Mutations in a minibinder designed against HPr

The target is the phosphocarrier protein HPr from Bacillota.

Target sequence: MKEMLVTIVNDTGLHARPAAQFVQRAQRFKADISVKKEEMCVNGKSMIGILTLGANKGSQIKIIANGEDEVEAAKQLAEFVNSGLEE

Starting binder sequence: SELDLYDFLTPEGLKELIKEYAPNFYKQFMKIAGDEEGFDLFIELLNKEIKKHKDFFKSKKNRKKFIDKLDKGDFKKFSNMSLEDPVKFLIN

All structures and changes in binding described here are computed predictions, not measurements.

The first mutant changes binder Phe29 to Leu and Phe78 to Met. Phe29 rests against target Ile48 and Leu51, while Phe78 grazes target Ser46 and Ile48. The modelled interface deteriorates. Met78 remains marginal, and Leu29 only brushes Leu51, suggesting that it is too short to cover this hydrophobic patch. Backbone hydrogen bonds also shift, with two lost and one gained.

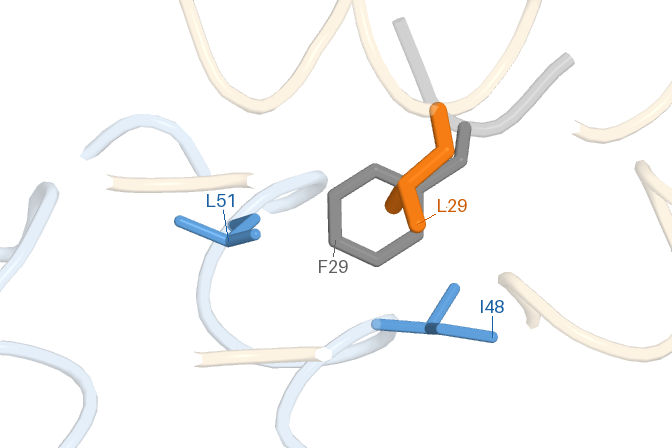
Phe29 to Leu beside target Ile48 and Leu51, with the old side chain gray, the new one orange and target residues blue. Each close-up shows one of several predicted models, with close polar atoms joined by dashes; the text counts only contacts that most of the models share.

Phe25 to Trp and Phe29 to Met together replace two rings that contact target Ile48. The modelled interface deteriorates sharply, and the binder cannot be placed reliably. A bulkier ring beside a flexible chain may disturb the fit, though either mutation could be responsible.

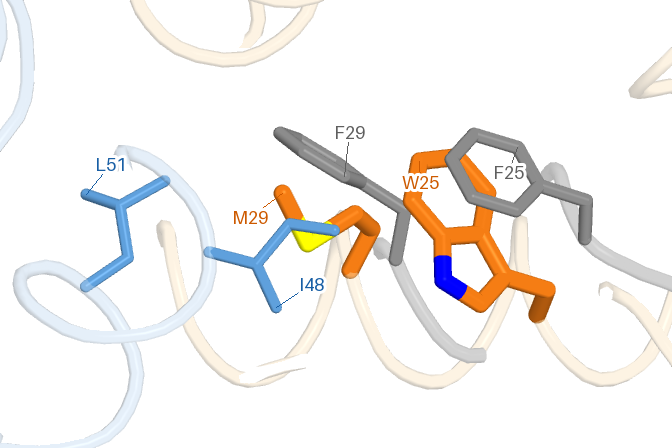
Phe25 to Trp and Phe29 to Met near target Ile48 and Leu51.

Phe25 to Met is paired with Gly38 to Ile, at a helical position just within reach of target Ala16 and Met47. A large deterioration follows, with no dependable binding geometry. Possible causes are the missing ring against target Ile48 and crowding where glycine took up almost no room.

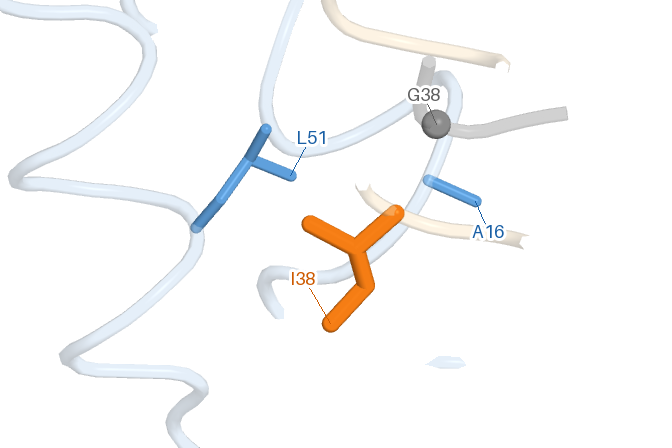
Gly38 to Ile near target Ala16 and Leu51.

Another mutant combines Phe29 to Gly with Ser79 to Ala. Ser79 touches target Ile48 and hydrogen-bonds through backbone atoms with target Ser46 and Gly49. The modelled interface deteriorates severely, leaving the binder's placement uncertain. Glycine removes the ring covering Ile48 and Leu51 and tends to destabilize helices, which makes it a plausible cause.

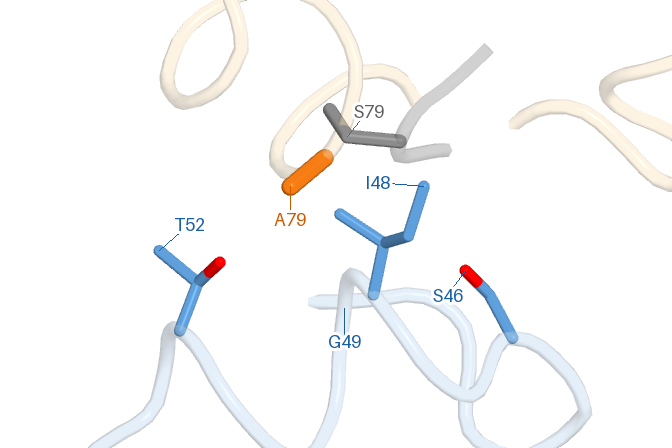
Ser79 to Ala among target Ser46, Ile48, Gly49 and Thr52.

Ile32 to Met alters a residue lying against target Ile48 and Leu51, and Phe78 to Trp enlarges a ring with only glancing contacts. Together they make the modelled interface deteriorate. Trp78 meets Ile48, but Met32 retains only Leu51, so branched isoleucine may be better shaped to span both.

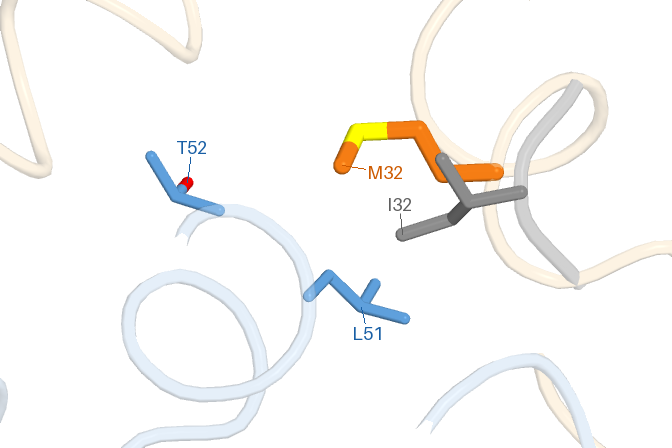
Ile32 to Met near target Leu51 and Thr52, with the old binder overlaid on the new pose.

Ser79 to Ala is next combined with Asn80 to Lys. Ser79 sits by target Ser46, Ile48 and Gly49, and Asn80 makes a backbone hydrogen bond with target Asn43. The modelled interface improves, and this becomes the best design so far. Ala79 trades the serine's contacts for a backbone-to-backbone bond with Asn43. Lys80 keeps its own Asn43 bond and adds one to the backbone of target Cys41. The pair probably anchors the binder more firmly along this target strand.

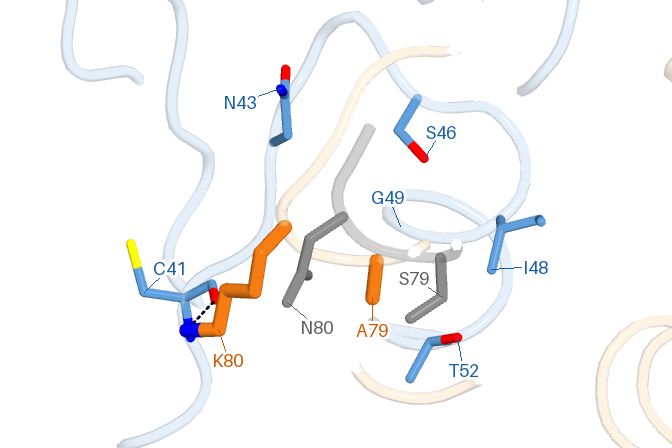
Ser79 to Ala and Asn80 to Lys with target Cys41, Asn43, Ser46, Ile48, Gly49 and Thr52.

On this new background, Tyr6 to Lys and Asp74 to Ile change a helix residue and a loop residue, neither in regular contact with the target. The modelled interface deteriorates markedly. The new residues also stay clear of the target, yet binder Ile32 loses target Ile48. An indirect effect on the binder's fold is possible, but the contacts do not establish one.

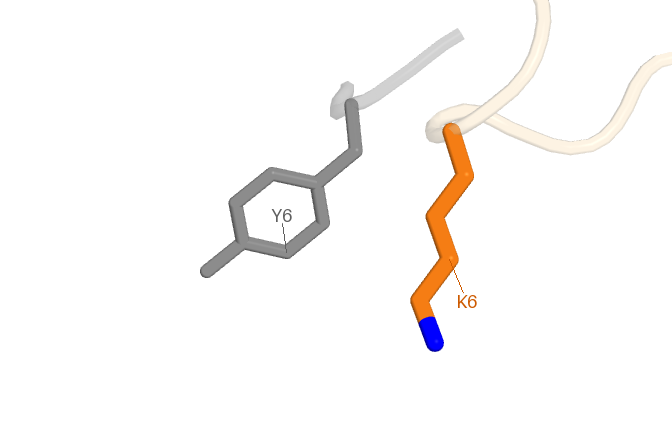
Tyr6 to Lys, with no target residue close enough to be drawn.

Ala79 to Met and Lys80 to Glu replace the pair bonded to target Asn43 and Cys41. The deterioration is large, and no convincing complex emerges. Methionine may crowd the close backbone approach, and glutamate cannot donate a side-chain hydrogen bond as lysine can.

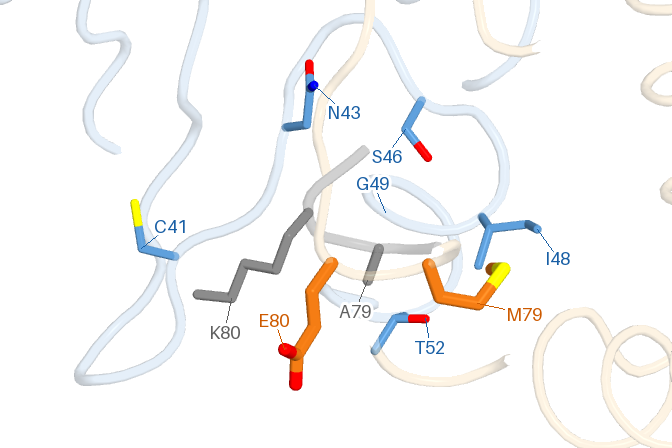
Ala79 to Met and Lys80 to Glu, overlaid on the earlier design's pose, near target Cys41, Asn43, Gly49 and Thr52.

Lys48 to Ile changes a binder residue that skims target Gln24, and Met81 to Phe changes a loop residue with a backbone bond to target Ser46. The modelled interface deteriorates. Phe81 preserves that bond, while Ile48 of the binder has no lasting target contact. These small differences do not clearly explain the result.

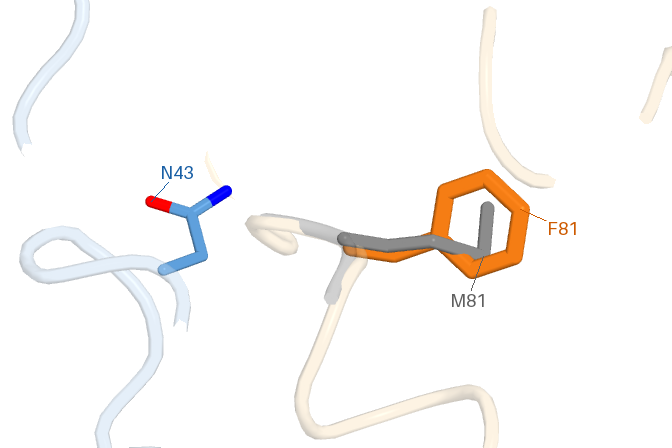
Met81 to Phe near target Asn43.

Ala79 to Leu and Lys80 to Trp put hydrophobic residues at the positions bonded to target Asn43 and Cys41. The modelled interface deteriorates greatly, with no reliable placement of the binder. Their combined bulk may keep the two backbones apart.

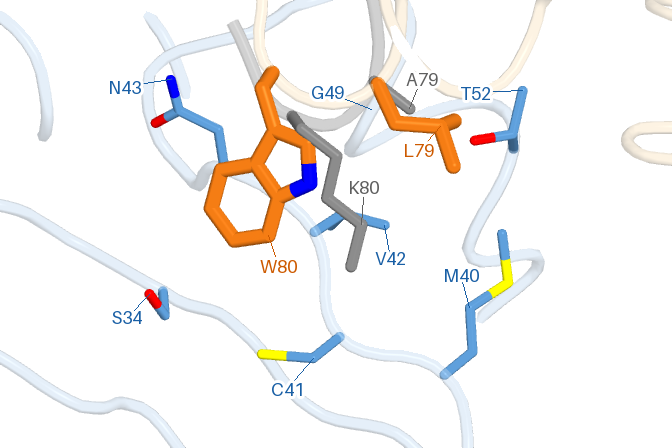
Ala79 to Leu and Lys80 to Trp near target Cys41, Val42, Asn43, Gly49 and Thr52.

Gly38 to Ala and Leu45 to Phe enlarge two residues on one binder helix. Gly38 lightly touches target Met47, and Leu45 nestles against target Ala20, Val23 and Gln24. Here the modelled interface deteriorates steeply and the binding geometry is unresolved. Both mutants that enlarge Gly38 fare this way, hinting at limited space, although each carries a second mutation.

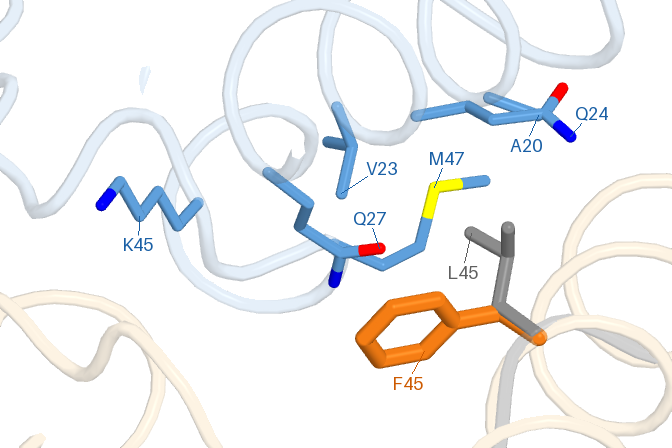
Leu45 to Phe, overlaid on the earlier design's pose, near target Ala20, Val23, Gln24 and Met47.

Leu41 to Met accompanies Phe78 to Leu. Leu41 covers target Ala16, Arg17 and Ala20, while Phe78 now lies against target Ile48 and has a backbone bond to Ser46. The result is a major deterioration. Met41 keeps only Ala20, Leu78 scarcely reaches its partners, and Ala79 shifts from target Asn43 toward Ser46, Ile48 and Gly49. Thinner packing at two separate sites is a likely reason.

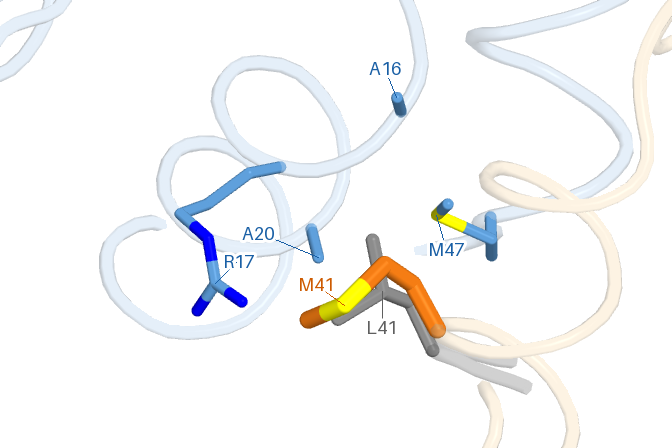
Leu41 to Met near target Ala16, Arg17, Ala20 and Met47.

Glu37 to Met replaces a residue resting on target Ala16, and Ala79 to Lys replaces one paired with the backbone of target Asn43. The modelled interface deteriorates. Met37 only grazes Ala16 and Arg17, and Lys79 reaches target Thr52 but loses the Asn43 bond. This again suggests that a long side chain fits poorly at position 79.

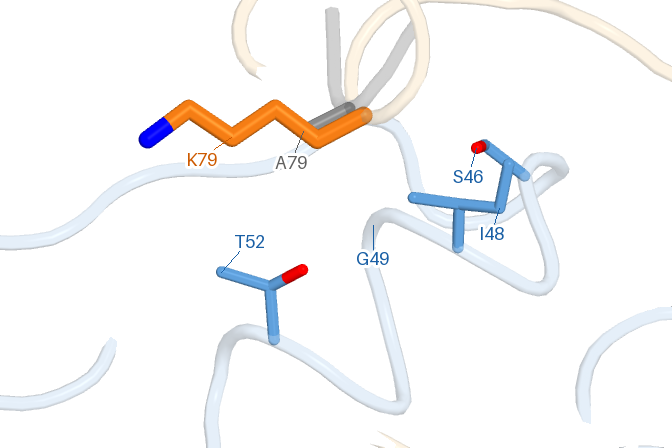
Ala79 to Lys near target Ser46, Ile48, Gly49 and Thr52.

Lys80 to Glu and Ser82 to Asp introduce two acids. Lys80 bonds with target Cys41 and Asn43, while Ser82 touches target Lys45 and bonds to its backbone. With both changed, the modelled interface deteriorates. Those hydrogen bonds disappear and only faint contacts remain, probably because carboxylates cannot donate to backbone carbonyls. Asp82 forms no salt bridge with Lys45.

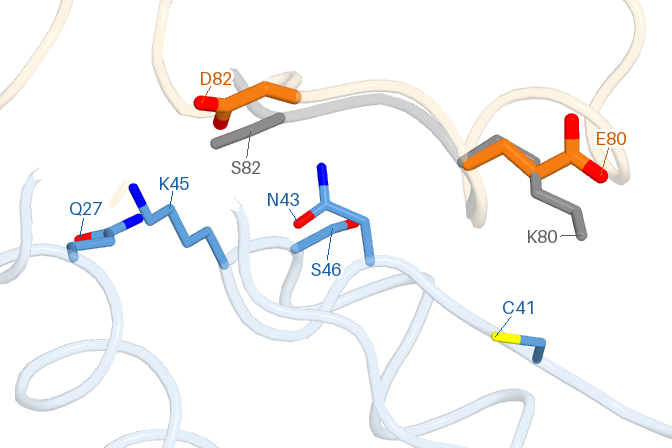
Lys80 to Glu and Ser82 to Asp near target Cys41, Asn43, Lys45 and Ser46.

Glu16 to Lys and Pro86 to Gln change two helical binder positions with no persistent target contact. The modelled interface improves greatly, making this the best design so far. Lys16 stays off the target, while Gln86 hydrogen-bonds to target Ser46. Binder Leu83 gains a backbone pairing with target Lys45 and Ala79 meets target Thr52, as Phe78 and Met81 give up their Ser46 bonds. Removing proline may let this segment settle differently, but the charge reversal could also contribute.

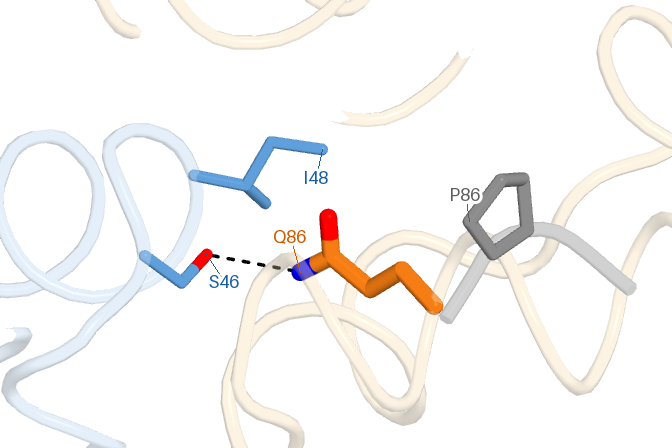
Pro86 to Gln near target Ser46 and Ile48, with the old binder overlaid on the new pose.

From that design, Phe25 to Tyr adds a hydroxyl to a ring touching target Ile48, and Lys80 to His replaces the partner of target Cys41 and Asn43. The modelled interface is essentially unchanged, so neither mutation is kept. His80 retains the Cys41 bond, plausibly because it too is a donor. It loses Asn43, and Tyr25 draws back from Ile48, but new contacts from binder Leu45 and Phe78 may compensate.

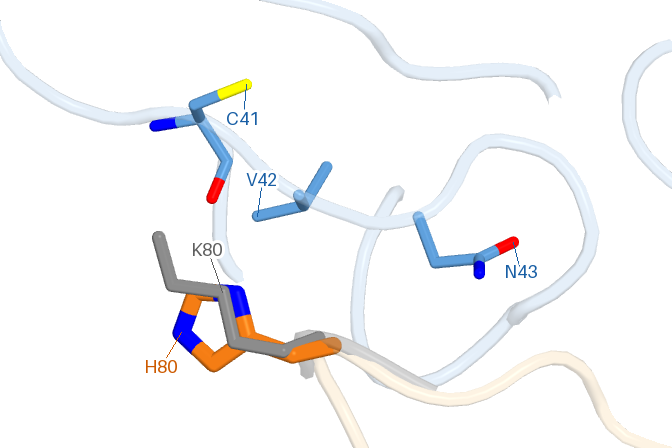
Lys80 to His near target Cys41, Val42 and Asn43.

Phe78 to Tyr and Gln86 to Ser alter the residues contacting target Ile48 and Ser46, respectively. The modelled interface holds about level, and the best design so far stands. Tyr78 stays on Ile48 and gains a backbone bond to Ser46, while Ser86 loses contact. The Gln86 hydrogen bond therefore seems replaceable and may not be what drove the earlier gain.

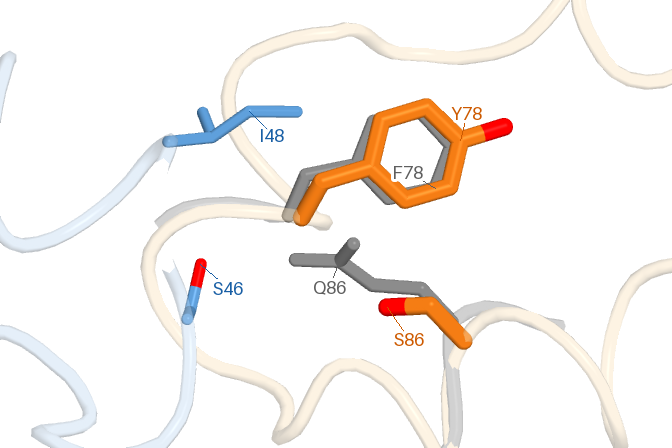
Phe78 to Tyr and Gln86 to Ser near target Ser46 and Ile48.

Lys48 to Glu, at the fringe of target Gln24, is combined with Lys80 to Ile, at the position bonded to target Cys41 and Asn43. The modelled interface deteriorates. Glu48 hydrogen-bonds to Gln24, and binder Glu44 gains a salt bridge with target Arg17. However, Ile80 loses Cys41, Ala79 loses Asn43, and Ile32 leaves target Ile48 and Leu51. These losses apparently outweigh the new polar contacts.

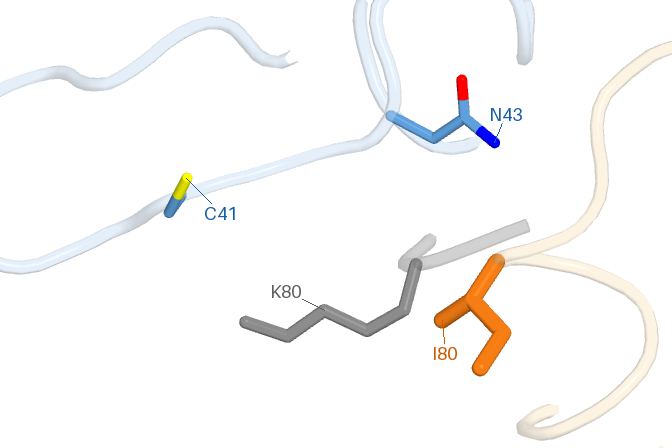
Lys80 to Ile near target Cys41 and Asn43.

The best design overall carries Glu16 to Lys, Ser79 to Ala, Asn80 to Lys and Pro86 to Gln. Its interface is confidently predicted and greatly improved over the starting one.

Final binder sequence: SELDLYDFLTPEGLKKLIKEYAPNFYKQFMKIAGDEEGFDLFIELLNKEIKKHKDFFKSKKNRKKFIDKLDKGDFKKFAKMSLEDQVKFLIN

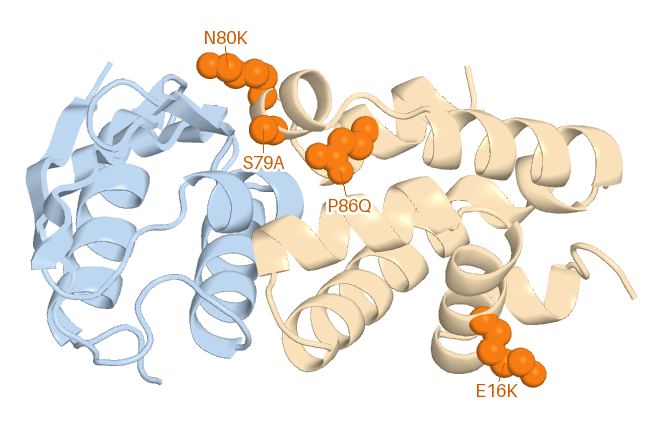
The final complex, with the target pale blue, the binder pale orange and side chains that differ from the start shown as orange spheres.

The predictions favor a binder that surrounds target Ile48 and neighboring Met47 and Leu51 with hydrophobic side chains: aromatic rings at binder positions 25, 29, 42, 75 and 78, and branched isoleucine at 32. Leu41 and Leu45 cover the target helix from Ala16 to Gln24, aided by Glu37 and with a compact Gly38 nearby. Along target Cys41 to Ser46, the model prefers backbone hydrogen bonding, with a small residue at binder position 79, a donor such as lysine or histidine at 80, Ser82, and Leu83 paired with target Lys45. Glutamine or serine at 86 suits designs that also carry Lys16.

The predictions disfavor trading the packing rings for leucine, methionine or glycine, adding bulk at 38, 45 or 79, and placing acids at 80 and 82. Tyr6 and Asp74 also appear worth preserving despite lying outside the interface. Because every mutant carries two mutations, these preferences for individual positions remain inferences.